Researcher: The target is the Nitrosomonas protein required for attachment to host cells: MTKIWVLTANSGNATLFTADSPTAALTELMNFDNPHARAKQMELSSDRAGRSFDSHGEGRHAMAVEVEPKEQEQIRFAKLIADRLEQGRVENAFERLVVVAAPAFLGLLRANFNTPLSSLLSLEIDKDYTALRPEELRTRLPERL

The starting design is an 83-residue minibinder: MEELVEYARAFAFPKSIIDEIKAYQGIKRIAEENPDFRKLQGVSVTLDTLGKKDFLRPIIEALKENGYDELAEELSKVYEELQ

Backbone model:
Amino acid sequence: MTKIWVLTANSGNATLFTADSPTAALTELMNFDNPHARAKQMELSSDRAGRSFDSHGEGRHAMAVEVEPKEQEQIRFAKLIADRLEQGRVENAFERLVVVAAPAFLGLLRANFNTPLSSLLSLEIDKDYTALRPEELRTRLPERL
Amino acid sequence: MEELVEYARAFAFPKSIIDEIKAYQGIKRIAEENPDFRKLQGVSVTLDTLGKKDFLRPIIEALKENGYDELAEELSKVYEELQ
Repeated sequence: MTKIWVLTANSGNATLFTADSPTAALTELMNFDNPHARAKQMELSSDRAGRSFDSHGEGRHAMAVEVEPKEQEQIRFAKLIADRLEQGRVENAFERLVVVAAPAFLGLLRANFNTPLSSLLSLEIDKDYTALRPEELRTRLPERL
Repeated sequence: MEELVEYARAFAFPKSIIDEIKAYQGIKRIAEENPDFRKLQGVSVTLDTLGKKDFLRPIIEALKENGYDELAEELSKVYEELQ
């Protein structure tokens, strides 16, 4: 009877899984991508913000647009994920929540949880397991969720 | 292919998170079952409107490439509504 949602996340990607019982295998529900975190990182690298003349070695250039969007995009990504989890709570889609996230991103996620959602959080793991297949991820979790 | 467009519409404008998840999974299932749409199996989704447009675009293109012009036009209207 206990439906569990398991989220794995870092600042650029998150996967939501379900387990239909505390001992069940994980089934992927949805995968989320934060292209702003990755695309902006690639654009910043291409921008040569410290390369030669303007790339970097010469420090920041006043005429180069200083964009610190990645921290804001990480906060936005965390908020969007938390909103989805809250929607699921309101819809009674799960009874327990497990969050597995890179340490800094876990903090961003938790900052966006309201009290009812936090009350369903039964386990936190501060690891970035986003690259693991569901079967391998399941072995990193307690046998009984 | 009408089912694919129905899922894509539900994904773009979901009534609930449960419906959004079902729509996402329906799209991925159809992509797995149909060789002409297999490219969609590896895509993930961002959670905002721009990300949903980027998710829909390759579906529209695949529909056009495979002769489903009327359905592609239908989904293009959904794409434009996301603005």

Where do they meet?

Modeller: The binder's second helix lies against target strand residues W5, L29 and M30 and helix residues R84, Q87 and E91. A binder loop, S44 to D48, runs past the target's F32, D33 and P35. All structures and binding changes here are computed predictions, not measurements.

Researcher: What do I17F, D54I and L71E do in the first round?

Modeller: Binder I17 touches target R84, Q87 and E91, while D54 and L71 have no lasting target contact. Predicted affinity increases greatly, and all three mutations are kept. F17 reaches target W5, L16 and M30, suggesting that its ring fills a hydrophobic pocket, though this round cannot assign credit.

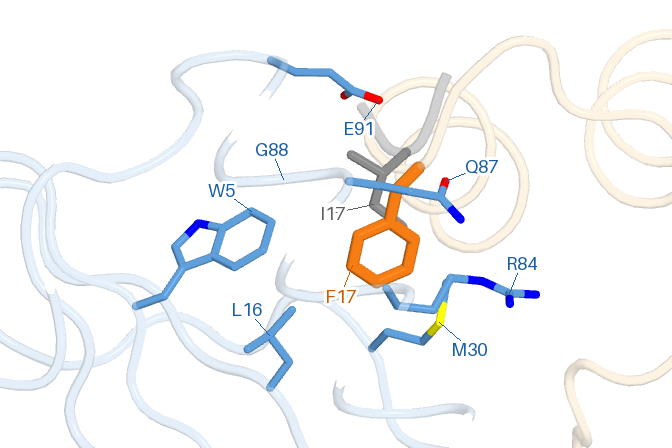
I17F near target W5, L16 and M30, with the old side chain gray, the new one orange and target residues blue. Here and below, any dashes link polar atoms that lie close in one sampled model; the discussion ignores those that don't recur across predictions.

Researcher: What about adding T46V, L47S and K52E?

Modeller: T46 rests on target D33 and P35, L47 on M30, F32 and R84, and K52 sits near the like-charged R84. The variant is predicted to bind more weakly. The binder shifts, with S47 meeting target D33, N34 and F77. Losing leucine's packing may outweigh any relief of charge repulsion.

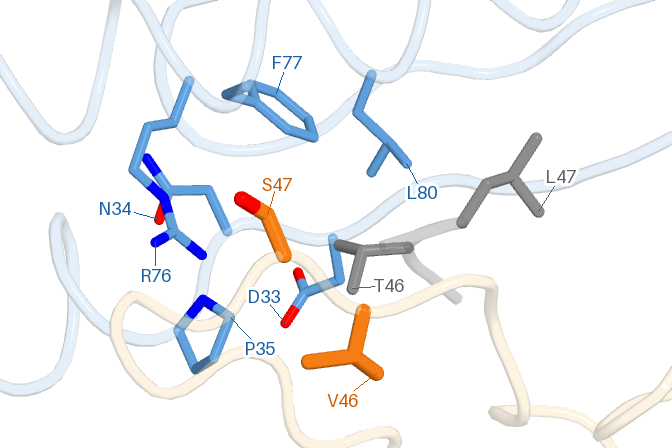
L47S and T46V near target D33, P35 and F77, with the old binder overlaid on the new pose.

Researcher: And F17N, on the best design so far?

Modeller: F17 contacts target W5, L16, M30, R84 and Q87. With asparagine, the model finds binding far less likely and gives no reliable pose. A small polar amide probably suits this greasy pocket poorly.

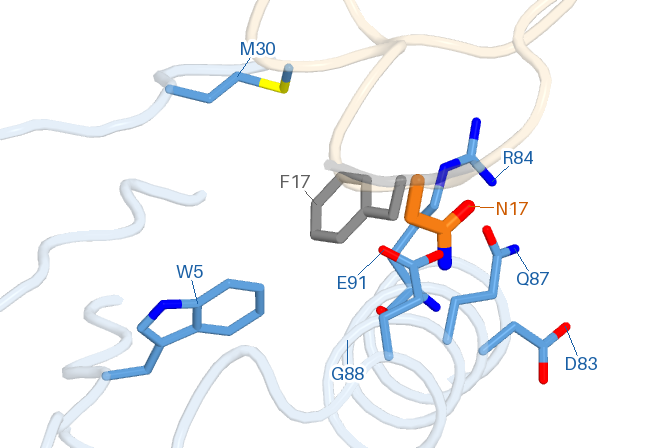
F17N on the earlier pose, near target W5, M30 and R84.

Researcher: How does F17Q with I18R fare?

Modeller: Beside F17's pocket, binder I18 touches target E91 and A93. Predicted affinity decreases sharply. The binder's placement is uncertain, but losing the ring could be explanation enough.

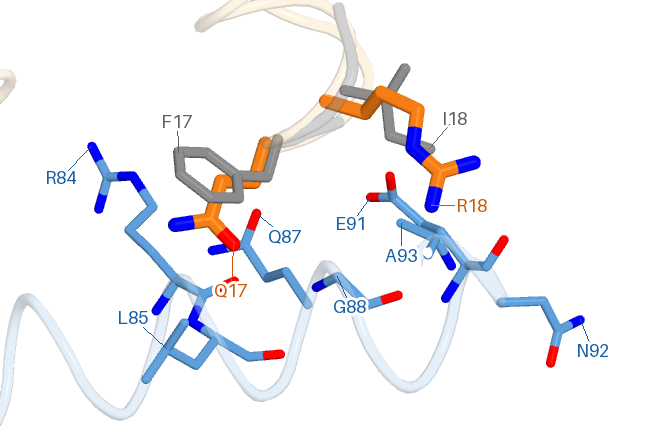
F17Q and I18R on the earlier pose, near target Q87, E91 and A93.

Researcher: What does F17I do alone?

Modeller: It replaces the ring against target W5, L16 and M30, and predicted binding is much weaker. Isoleucine keeps target R84, Q87 and E91 but misses those three hydrophobic residues. This isolates phenylalanine's contribution and suggests that reach matters alongside hydrophobicity.

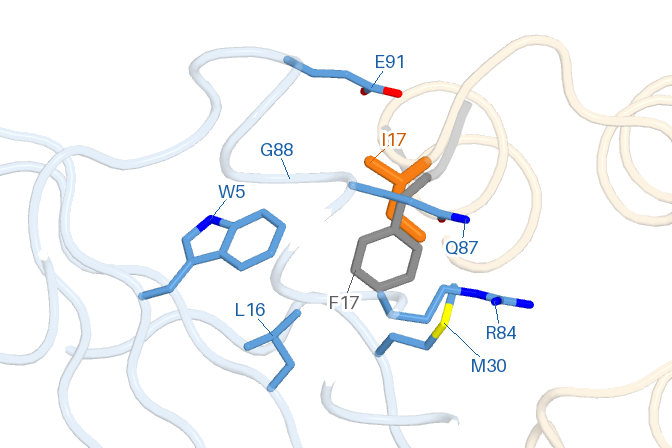
F17I among target W5, L16, M30 and R84.

Researcher: Suppose F17I comes with G42S and V45G?

Modeller: F17 occupies the pocket, G42 has no steady partner, and V45 touches target F32 while pairing backbones with D33. Predicted affinity decreases. G45 makes backbone hydrogen bonds to both target N31 and D33, which may partly offset the missing ring.

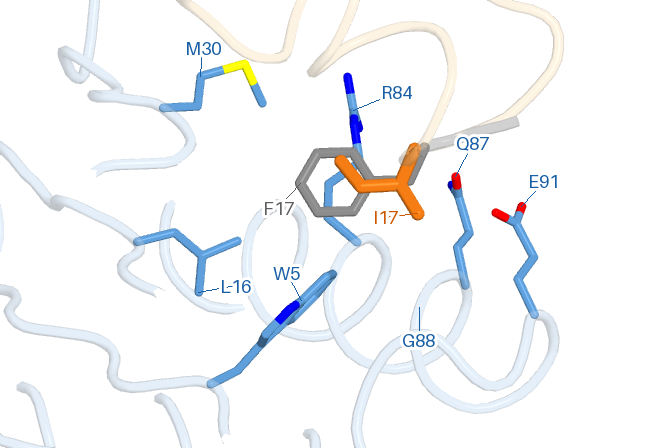
F17I beside target W5, R84 and Q87.

Researcher: What happens with S44E and V45R?

Modeller: S44 grazes target D33, and V45 lies against F32. By the model, this variant is much less likely to bind. No dependable pose emerges, so disruption of the loop's backbone pairing by the new charged residues is only a guess.

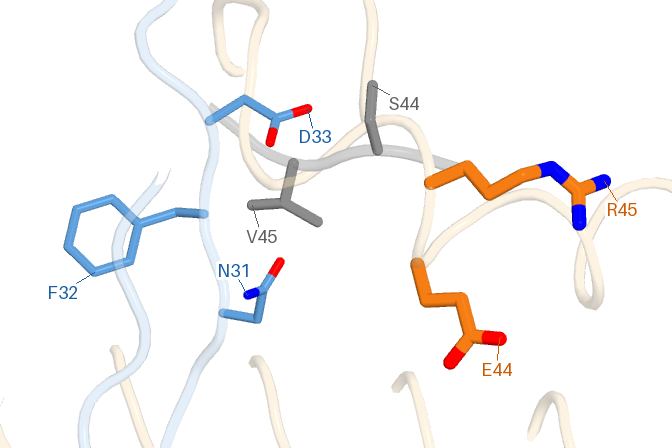
V45R and S44E on the earlier pose, beside target N31, F32 and D33.

Researcher: And I21F?

Modeller: I21, in the second helix, nestles against target W5, L29 and M30. Binding is predicted to be far weaker, with no settled arrangement. The space probably cannot accommodate a bulky ring.

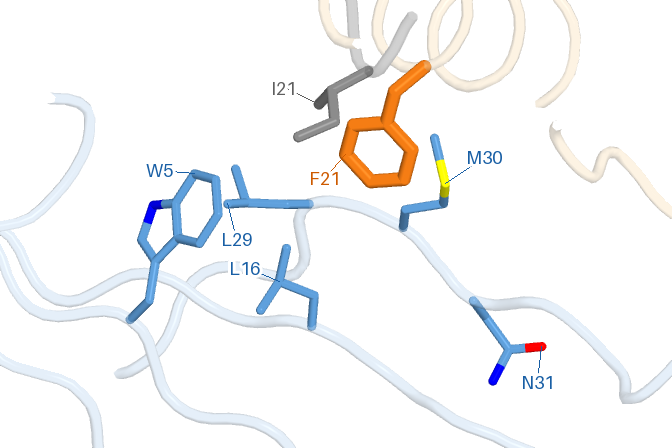
I21F on the earlier pose, near target W5, L29 and M30.

Researcher: What about F17Y?

Modeller: This adds a hydroxyl to the ring touching target W5, L16 and M30. Predicted affinity decreases steeply, and the model cannot place the binder reliably. The hydroxyl may crowd the pocket or be buried without a hydrogen-bond partner.

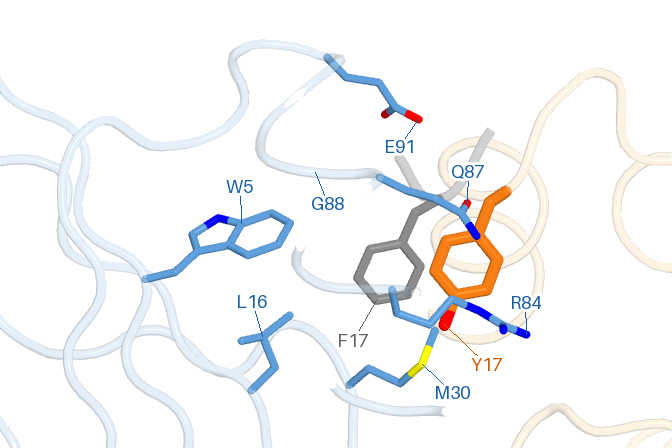
F17Y on the earlier pose, near target W5, L16 and M30.

Researcher: How do I18G and V45Y compare?

Modeller: I18 leans on target E91 and A93, and V45 on F32. This variant is predicted to bind more tightly and becomes the best design so far. Both positions keep their backbone hydrogen bonds, while binder Y24 gains contacts with target E28, L29 and N31. The benefit may therefore be indirect.

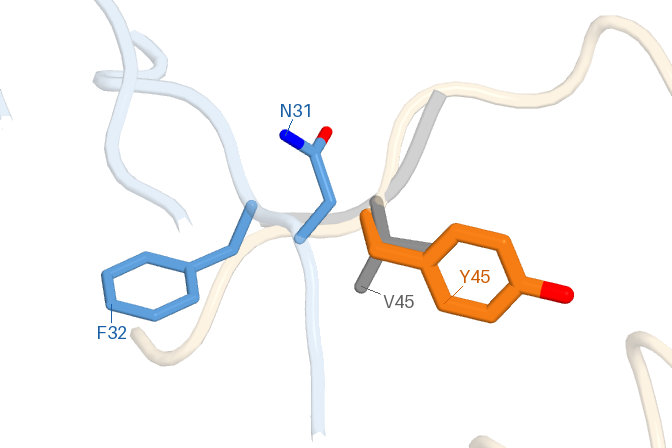
V45Y beside target N31 and F32.

Researcher: What if Y45V is then made alone?

Modeller: Y45 pairs its backbone with target D33. Predicted affinity decreases with valine, so tyrosine stays. The pairing survives, but binder Y24 loses its hydrogen bond to target E28 and its packing against N31. Tyrosine plausibly helps seat the second helix.

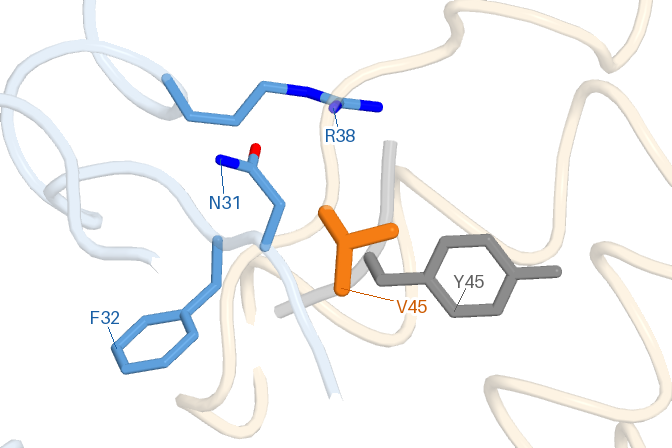
Y45V near target N31, F32 and R38.

Researcher: What do F11S and S16R do?

Modeller: F11 only brushes target M30, as S16 does Q87 and E91. The model makes binding far less likely and offers no trustworthy pose. Such light contacts do not explain the result.

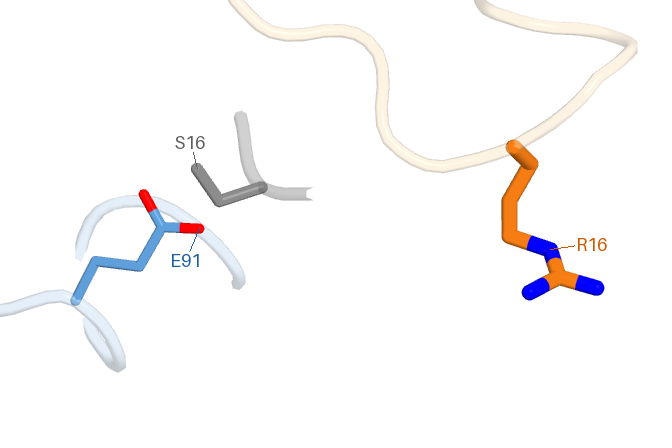
S16R on the earlier pose, beside target E91.

Researcher: And F17L, Q25Y and S44Y together?

Modeller: F17 fills its pocket, Q25 hydrogen-bonds to the backbone of target L29, and S44 now bonds to target D33 and R38. There is a large decrease in predicted affinity, with no clear placement. Three contact points change at once, so none can take the blame alone.

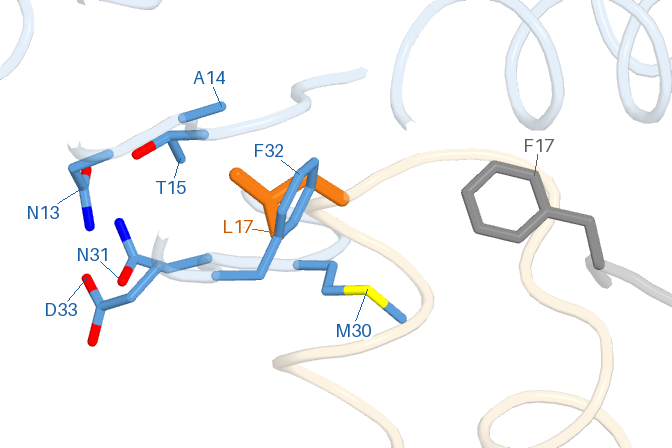
F17L on the earlier pose, with target M30, N31 and F32.

Researcher: How about S16N, F17V and S44A?

Modeller: S16 skims target Q87 and E91, F17 reaches W5, L16 and M30, and S44 bonds to D33 and R38. The variant is predicted to bind much more weakly. N16 touches target E91, but V17 falls short of the pocket and A44 lacks serine's hydroxyl. Both losses probably contribute.

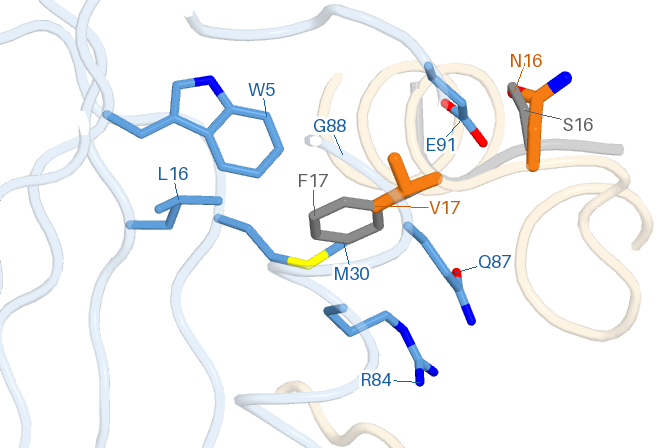
F17V and S16N near target W5, M30, Q87 and E91.

Researcher: What comes of Y45A with L47K?

Modeller: Y45 pairs with target D33, and L47 lies against F32 and R84. Binding becomes much less likely, by the model. The binder moves, and both new residues make only glancing contact. Lysine's charge is probably unwelcome on a hydrophobic patch beside an arginine, though losing tyrosine may also matter.

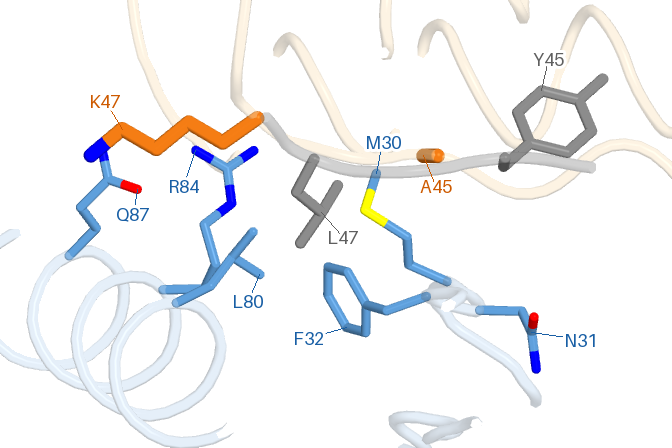
L47K and Y45A near target F32, L80 and R84.

Researcher: And E20R, Q25R and S44A?

Modeller: E20 forms a salt bridge with target R84, while Q25 bonds to target L29, and S44 to D33 and R38. Predicted affinity decreases greatly, leaving the pose unresolved. Turning the salt bridge into repulsion is one plausible cause, but it is not isolated.

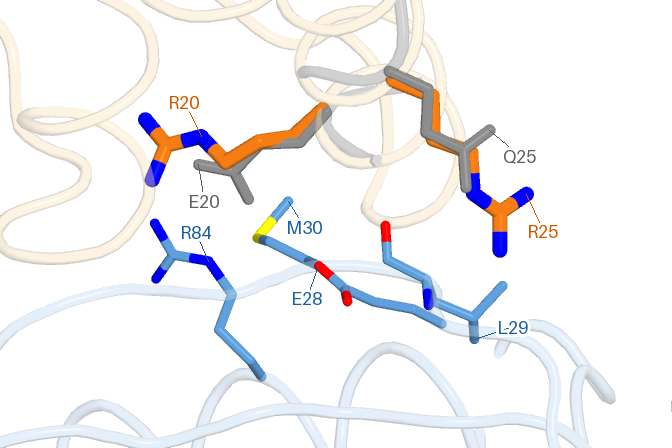
E20R and Q25R on the earlier pose, near target E28, L29 and R84.

Researcher: What does T46G do?

Modeller: T46 sits against target D33 and P35. Predicted affinity increases, and the mutation is kept. G46 makes little contact itself, but binder L47 now reaches target M30, D48 hydrogen-bonds to target H36, and L50 meets target P35. Glycine's flexibility may let its neighbours settle closer.

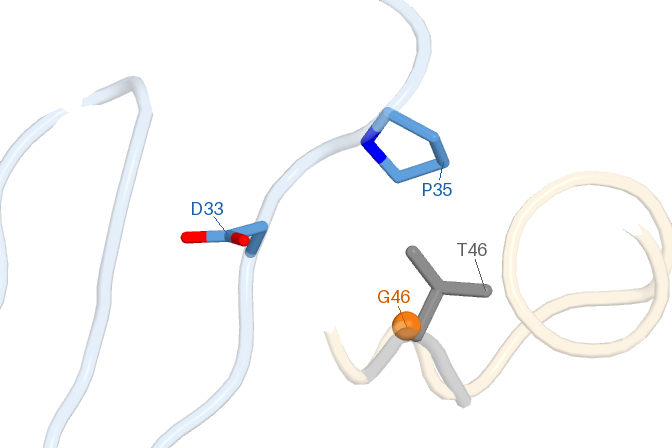
T46G beside target D33 and P35.

Researcher: Which design is best overall?

Modeller: The one carrying I17F, I18G, V45Y, T46G, D54I and L71E: MEELVEYARAFAFPKSFGDEIKAYQGIKRIAEENPDFRKLQGVSYGLDTLGKKIFLRPIIEALKENGYDEEAEELSKVYEELQ

It is predicted to bind far more tightly than the start, with a confidently modelled interface.

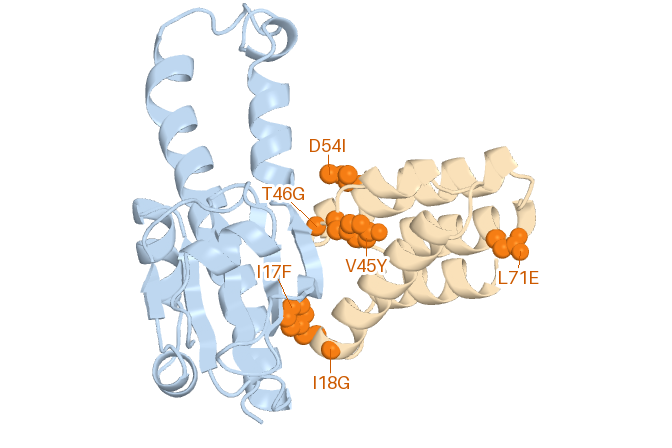
The final complex, with the target pale blue, the binder pale orange and side chains that differ from the start as orange spheres.

Researcher: So what does this target want from a binder?

Modeller: The predictions favor hydrophobic side chains of closely matched shape. Phenylalanine at binder position 17 fills the pocket at target W5, L16 and M30, with isoleucine beside it at 21. In the loop, they favor tyrosine over valine at 45, where the backbone pairs with target D33, and glycine over threonine at 46.

Leucine at 47, an acidic residue at 20 facing target R84, and hydrogen bonds from binder Y24, Q25 and S44 also appear to support the interface, though no single mutation tests them. The predictions argue against asparagine, isoleucine or tyrosine at 17 and phenylalanine at 21, and, less directly, against polar or charged residues at 47 and a positive charge at 20.